Scientist: The target is the ATP synthase epsilon chain from a Candidatus Aminicenantes bacterium: MRRTDRIHLRVIAPGRFVLDEEVDEVLLPGLDGQIGILPGHRPLILGLGRGELFYRRGEKQNHLSLAGGYATISPREVIVFTDGTEEKKPAAAGD

The starting antibody Fv, numbered sequentially along each chain, is: VH: EVQLLESGGGLVQPGGSLRLSCAASGFTPGIYLDSWVRQAPGKGLEWVSAIIDGSDVTYYADSVKGRFTISRDNSKNTLYLQMNSLRAEDTAVYYCAKIHLLHPGDTFWGQGTLVTVSS VL: DIVMTQSPDSLAVSLGERATINCKSSQSLLSSSLQKNYLAWYQQKPGQPPKLLIYWASTRASGVPDRFSGSGSGTDFTLTISSLQAEDVAVYYCQQYKNFPWTFGQGTKVEIK

The two are predicted to dock like this:
Amino acid sequence: MRRTDRIHLRVIAPGRFVLDEEVDEVLLPGLDGQIGILPGHRPLILGLGRGELFYRRGEKQNHLSLAGGYATISPREVIVFTDGTEEKKPAAAGD
Amino acid sequence: EVQLLESGGGLVQPGGSLRLSCAASGFTPGIYLDSWVRQAPGKGLEWVSAIIDGSDVTYYADSVKGRFTISRDNSKNTLYLQMNSLRAEDTAVYYCAKIHLLHPGDTFWGQGTLVTVSS
Amino acid sequence: DIVMTQSPDSLAVSLGERATINCKSSQSLLSSSLQKNYLAWYQQKPGQPPKLLIYWASTRASGVPDRFSGSGSGTDFTLTISSLQAEDVAVYYCQQYKNFPWTFGQGTKVEIK
Repeated sequence: MRRTDRIHLRVIAPGRFVLDEEVDEVLLPGLDGQIGILPGHRPLILGLGRGELFYRRGEKQNHLSLAGGYATISPREVIVFTDGTEEKKPAAAGD
Repeated sequence: EVQLLESGGGLVQPGGSLRLSCAASGFTPGIYLDSWVRQAPGKGLEWVSAIIDGSDVTYYADSVKGRFTISRDNSKNTLYLQMNSLRAEDTAVYYCAKIHLLHPGDTFWGQGTLVTVSS
Repeated sequence: DIVMTQSPDSLAVSLGERATINCKSSQSLLSSSLQKNYLAWYQQKPGQPPKLLIYWASTRASGVPDRFSGSGSGTDFTLTISSLQAEDVAVYYCQQYKNFPWTFGQGTKVEIK
């Protein structure tokens, strides 16, 4: 089976692009709970709370703090618009 | 096949320390919550601590905060719980649980390890 | 913290009859975006770890018999065992996974009448 199932993840804060990556999975801090996004997810516009965004490509996983905002989701794309971010180093991969 | 295997339980005096381990194998890549859940004899389940695998994001119940430290060694696929300043009320079976945060049906539990805190 | 309250605390049911367990949460477990509830049901037999039965309030986990079903939304949820079998004697817990700390109900013990 061809591996075409990745998500184009972009995170945008005022005045800058924070993140632009191809990823396998995204976990978003939705206002009503964490929401997982896999490739092929139906279109959705989602309000975000203050919380952590997690994303993974292969064995590498990262996260960053969001100060709220919203996301647009489509089958191959997640765009996050947030008021602020802080990216964390991955702790698991290759320690 | 997926396996979780806890170890490190035992009898310890109040104020003592123990380190629990949970060795994991057979898991596919994913965003998992690795957690410790305990059950005192004859009581219900209490979520104690968790870490999101592949990150430094941790959570603790108020009852253990400052005394217990969750950690992992991803090269060994092993989750740890360092328990310090143990009290009688910490006596319980401690379960390791691993939950896929995008597929909650992928939830796995170990068999548990008994911690007894007694004089 | 989200408080989970089960009723009844114990239940005695004849073999082959229906068992019904209720669970109430102190806050809504519904994701309006997903139209799913962050609610799970577990079965625990003596000397064993908990076993996941139901997630998203109504989705059976792999290998769980059809006699187990979950229903409800928001704050009120129900686990139903349509025809109780001897192997179903256990303690049943509801659990929310919407917010940390994740919390369990106090448990419902199911016995053969």

Colleague: All structures and binding changes here are predicted, not measured, with outcomes reflecting how a model scores each interface.

Scientist: What does heavy-chain aspartate 56 to leucine do?

Colleague: The predicted effect is neutral, so the baseline stays. This CDR-H2 residue trades a hydrogen bond to target His63 for packing against target Glu52 and Phe54. Heavy-chain Val57 loses Phe54, so gains and losses may cancel.

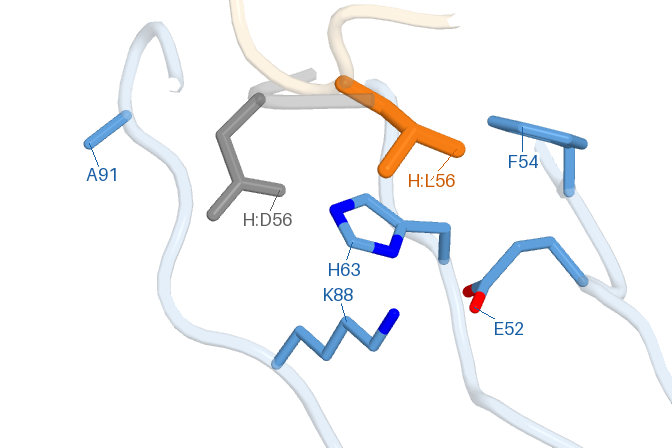
Heavy-chain aspartate 56 (gray) to leucine (orange), with target residues in blue, including Glu52, Phe54 and His63. Here and below, any dashes link polar atoms that lie close in one sampled model; the text counts only contacts that most of the models share.

Scientist: And light-chain serine 31 to threonine, in CDR-L1?

Colleague: It is inferior by the score. Threonine rests against target Asp32, which serine only grazes, but light-chain Tyr38 loses target Gly33. The added methyl may disturb nearby packing.

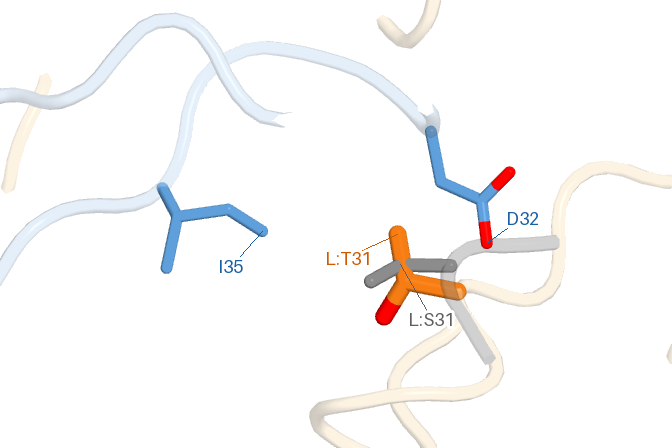
Light-chain serine 31 to threonine, beside target Asp32 and Ile35.

Scientist: What about heavy-chain leucine 102 to histidine, in CDR-H3?

Colleague: The predicted effect is strongly negative. Leucine lies across target Glu25, Leu27, Gly36 and Leu38, whereas the mutant cannot be placed reliably. A polar ring probably suits this largely nonpolar patch poorly.

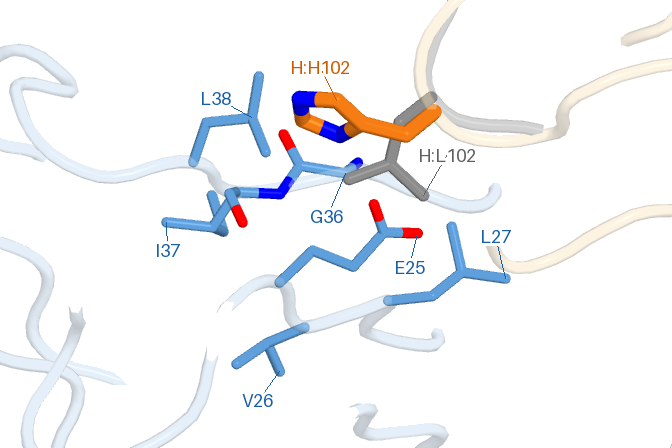
Heavy-chain leucine 102 to histidine, with target Glu25, Leu27, Gly36 and Leu38.

Scientist: Suppose heavy-chain aspartate 53 to isoleucine and histidine 103 to glycine accompany light-chain serine 32 to phenylalanine?

Colleague: That mutant is inferior by the score. Position 53 keeps its backbone hydrogen bond to target Gln61, and Phe32 bonds to target Asp32 through its backbone. Glycine gives up histidine's contact with target Leu38, a plausible cost, though no mutation is isolated.

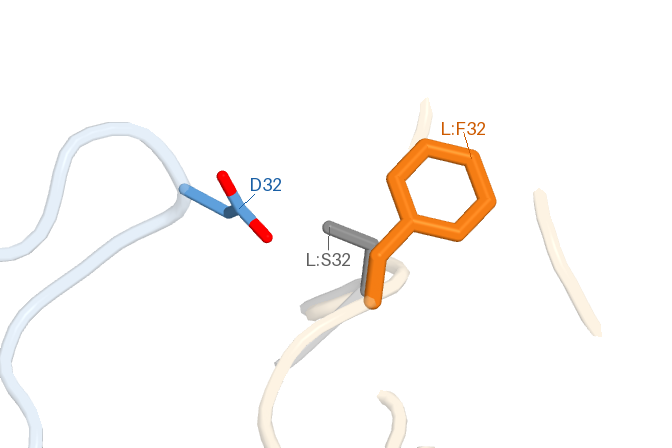
Light-chain serine 32 to phenylalanine, beside target Asp32.

Scientist: How does light-chain leucine 30 to proline fare?

Colleague: Its predicted effect is negative. Both residues merely brush target Asp32, so contacts don't explain it. Proline might restrict the shape of CDR-L1.

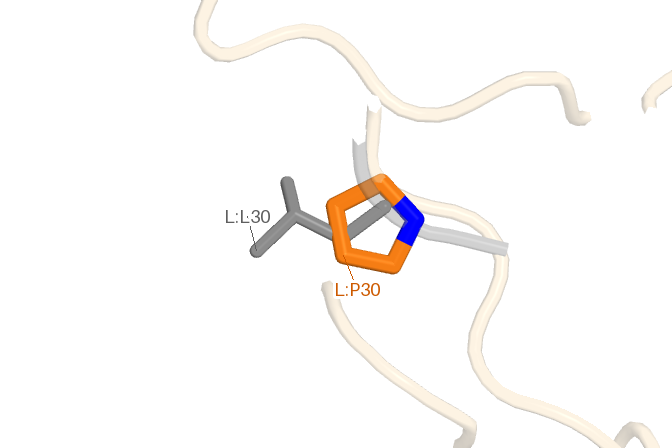
Light-chain leucine 30 to proline, with no target residue near enough to draw.

Scientist: What of heavy-chain glycine 30 to glutamate and isoleucine 52 to aspartate, plus light-chain leucine 34 to asparagine?

Colleague: By the score, it is far inferior. In the baseline, Ile52 meets target Phe54, Leu34 meets target Ile35, and Gly30 lies near target Glu25. The mutant has no dependable placement. Making hydrophobic contacts polar could be responsible, as could adding an acid near Glu25.

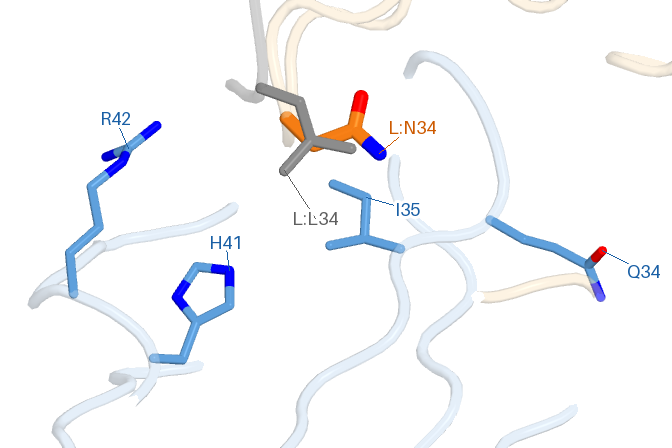
Light-chain leucine 34 to asparagine, overlaid on the baseline pose near target Gln34, Ile35 and Arg42.

Scientist: And heavy-chain isoleucine 31 to arginine with light-chain serine 32 to histidine?

Colleague: The predicted effect is sharply negative. Ile31, in CDR-H1, nestles among target Glu25, Leu27, Phe54 and Gln61, while Ser32 hydrogen-bonds to target Asp32. The mutant's binding position is uncertain. A long, charged arginine may fit badly beside Leu27 and Phe54, but histidine could contribute.

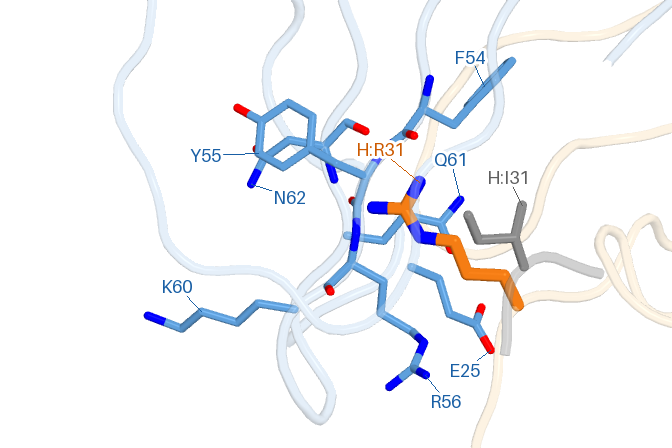
Heavy-chain isoleucine 31 to arginine, overlaid on the baseline pose near target Glu25, Phe54 and Arg56.

Scientist: What happens with heavy-chain isoleucine 52 to threonine, plus light-chain serine 32 to methionine and leucine 34 to glycine?

Colleague: This is far inferior by the score. The original residues touch target Phe54, Asp32 and Ile35, respectively, and the model finds no convincing arrangement for the mutant. Losing both nonpolar bulk and serine's hydroxyl may be too much.

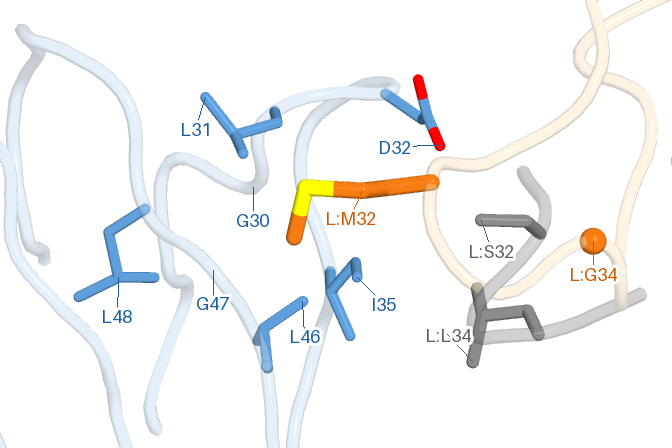
Light-chain serine 32 to methionine and leucine 34 to glycine, overlaid on the baseline pose near target Asp32 and Ile35.

Scientist: And heavy-chain isoleucine 52 to valine and leucine 102 to isoleucine, plus light-chain leucine 34 to isoleucine?

Colleague: The predicted effect is positive, and this becomes the baseline. Val52 keeps target Phe54, Ile34 keeps target Ile35, and Ile102 keeps target Glu25, Gly36 and Leu38 while losing Leu27. Heavy-chain Ile31 and Asn74 lose hydrogen bonds, so contacts don't explain the gain. These beta-branched hydrophobic residues may collectively fit better.

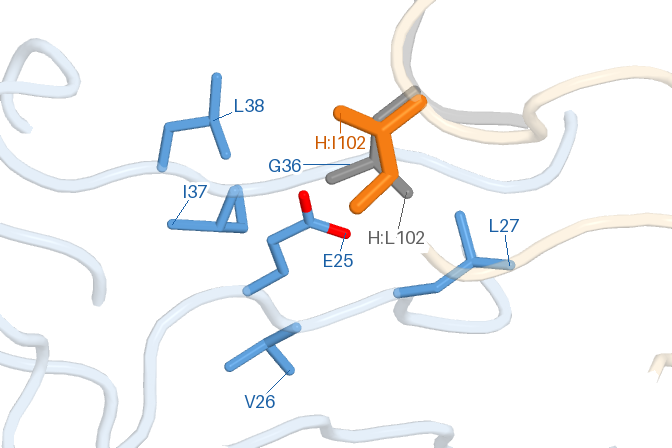
Heavy-chain leucine 102 to isoleucine, with target Glu25, Leu27, Gly36 and Leu38.

Scientist: What about heavy-chain aspartate 53 to serine with light-chain serine 33 to alanine?

Colleague: The pair is superior by the score and joins the baseline. Ala33 retains the backbone hydrogen bond to target Arg42, which needs no hydroxyl. Position 53 loses its bond to target Gln61, and heavy-chain Ile31 shifts from target Gln61 to Arg56. Neither mutation can be credited alone.

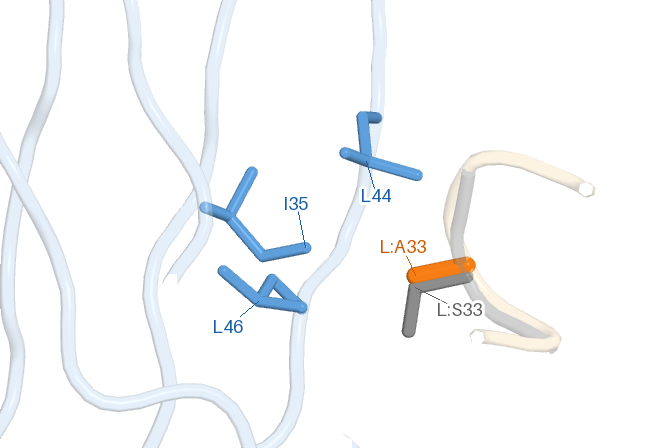
Light-chain serine 33 to alanine, near target Ile35, Leu44 and Leu46.

Scientist: How do heavy-chain glycine 30 to serine and serine 53 to arginine fare with light-chain lysine 98 to histidine?

Colleague: Their predicted effect is strongly negative. Ser30, Arg53 and His98 gain hydrogen bonds to target Glu25, Gln61 and Asp32, respectively, yet heavy-chain Ile31 loses target Tyr55 and Arg56. That packing may matter more than the added bonds.

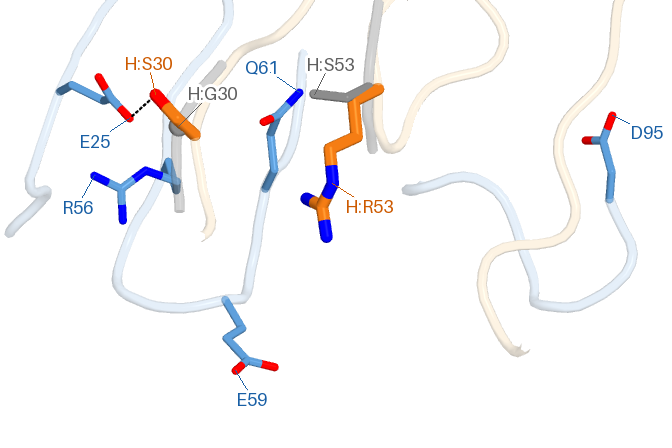
Heavy-chain glycine 30 to serine and serine 53 to arginine, near target Glu25, Arg56 and Gln61.

Scientist: And light-chain leucine 30 to phenylalanine?

Colleague: It comes out inferior by the score. Contact with target Asp32 stays marginal and offers no explanation. Since proline also scores lower, leucine may help support the loop.

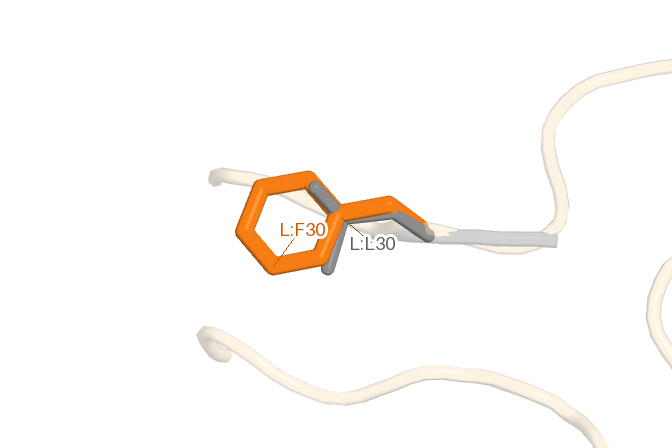
Light-chain leucine 30 to phenylalanine, with no target residue within drawing range.

Scientist: What does heavy-chain isoleucine 102 to methionine do?

Colleague: The predicted effect is negative. Methionine keeps isoleucine's partners and also reaches target Val26, Leu27 and Ile37. Wider contact isn't enough, perhaps because a flexible side chain costs more to hold still.

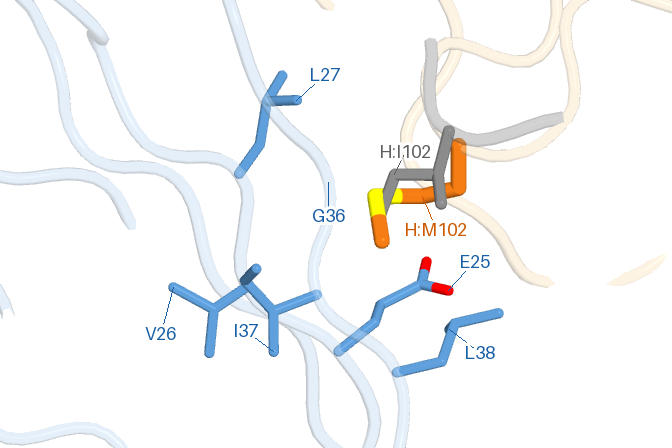
Heavy-chain isoleucine 102 to methionine, with target Glu25 to Leu27 and Gly36 to Leu38.

Scientist: And light-chain phenylalanine 100 to tyrosine, in CDR-L3?

Colleague: Tyrosine is superior by the score and enters the baseline. Phenylalanine has no consistent target contact, whereas tyrosine leans on target Gln34 and hydrogen-bonds to it. The added hydroxyl probably supplies a polar partner while preserving the ring's fit.

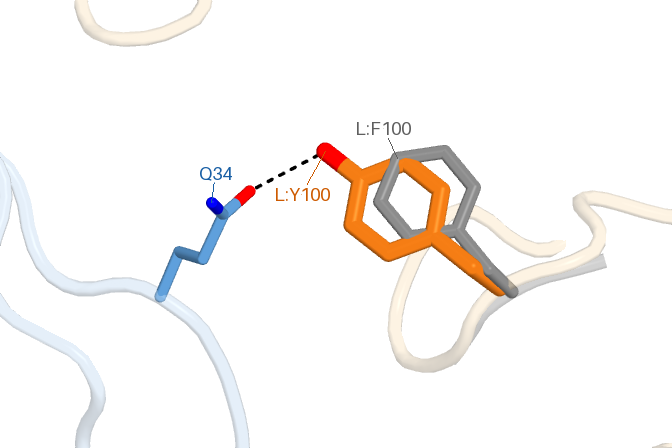
Light-chain phenylalanine 100 to tyrosine, beside target Gln34.

Scientist: How about heavy-chain glycine 54 to aspartate, in CDR-H2?

Colleague: The score is essentially level, so glycine stays. Aspartate presses against target Gln61, which glycine hardly reaches, and forms a backbone hydrogen bond with target Ala91. Possibly offsetting this, heavy-chain Ser53 loses the bond to Gln61 it has in this baseline, and heavy-chain Ser55 loses target His63.

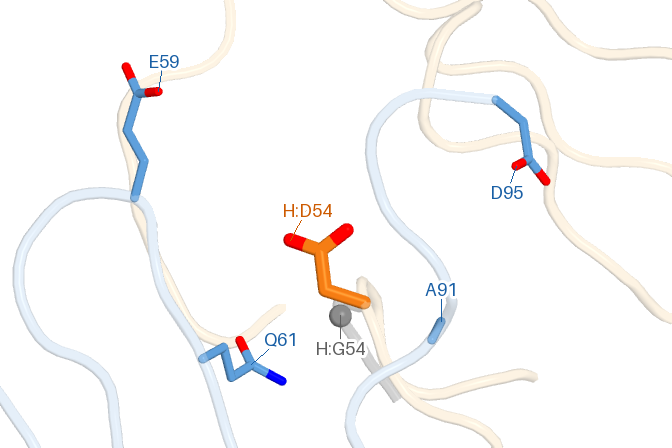
Heavy-chain glycine 54 to aspartate, near target Gln61 and Ala91.

Scientist: What of heavy-chain isoleucine 102 to proline with light-chain alanine 33 to serine?

Colleague: The predicted effect is about neutral, and neither is kept. Proline holds target Gly36 and Leu38 but releases Glu25, which heavy-chain His100 now hydrogen-bonds, perhaps compensating. Position 33 only skims the target either way.

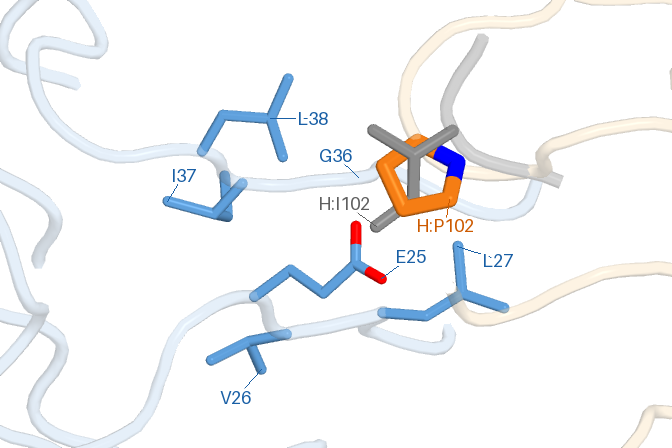
Heavy-chain isoleucine 102 to proline, with target Glu25, Gly36 and Leu38.

Scientist: And heavy-chain isoleucine 102 to histidine with light-chain tyrosine 38 to glutamine?

Colleague: That mutant is far inferior by the score. Histidine exchanges target Glu25 for Ile37. Glutamine loses tyrosine's packing against target Gly33 and Gln34 and its hydrogen bond to the Gln34 backbone, while light-chain Tyr100 also loses packing there. Histidine alone scores poorly in the starting design, so glutamine's share is unclear.

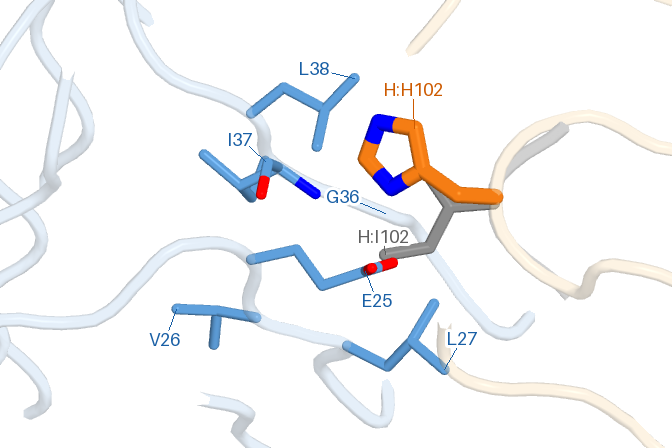
Heavy-chain isoleucine 102 to histidine, with target Glu25, Gly36, Ile37 and Leu38.

Scientist: Which design is best overall?

Colleague: The baseline carrying heavy-chain Val52, Ser53 and Ile102 with light-chain Ala33, Ile34 and Tyr100. It is far superior to the start by the score, with a confidently predicted interface: VH: EVQLLESGGGLVQPGGSLRLSCAASGFTPGIYLDSWVRQAPGKGLEWVSAIVSGSDVTYYADSVKGRFTISRDNSKNTLYLQMNSLRAEDTAVYYCAKIHLIHPGDTFWGQGTLVTVSS VL: DIVMTQSPDSLAVSLGERATINCKSSQSLLSSAIQKNYLAWYQQKPGQPPKLLIYWASTRASGVPDRFSGSGSGTDFTLTISSLQAEDVAVYYCQQYKNYPWTFGQGTKVEIK

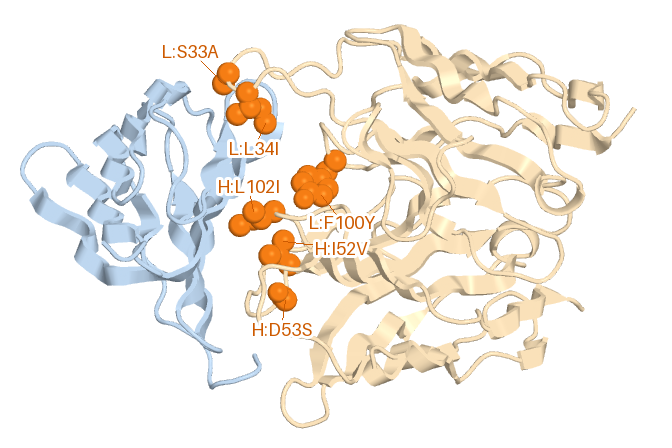
The final complex, with the target pale blue, the binder pale orange and mutated side chains as orange spheres.

Scientist: So what does this target want from a binder?

Colleague: The predictions favor compact hydrophobic side chains against its strands: heavy-chain Ile31, Val52 and Val57 around target Phe54, heavy-chain Leu101 on target Leu27, heavy-chain Ile102 over target Gly36 and Leu38, and light-chain Ile34 on target Ile35. They also favor well-placed polar groups, with light-chain Tyr38 and Tyr100 bonding to target Gln34, light-chain Ser32 to target Asp32, and heavy-chain Ser53 to target Gln61.

They disfavor histidine or methionine at heavy-chain 102, proline or phenylalanine at light-chain 30, and threonine at light-chain 31. Combinations that make the hydrophobic positions polar or charged also fare poorly, and extra hydrogen bonds appear to be of little help when existing packing is lost.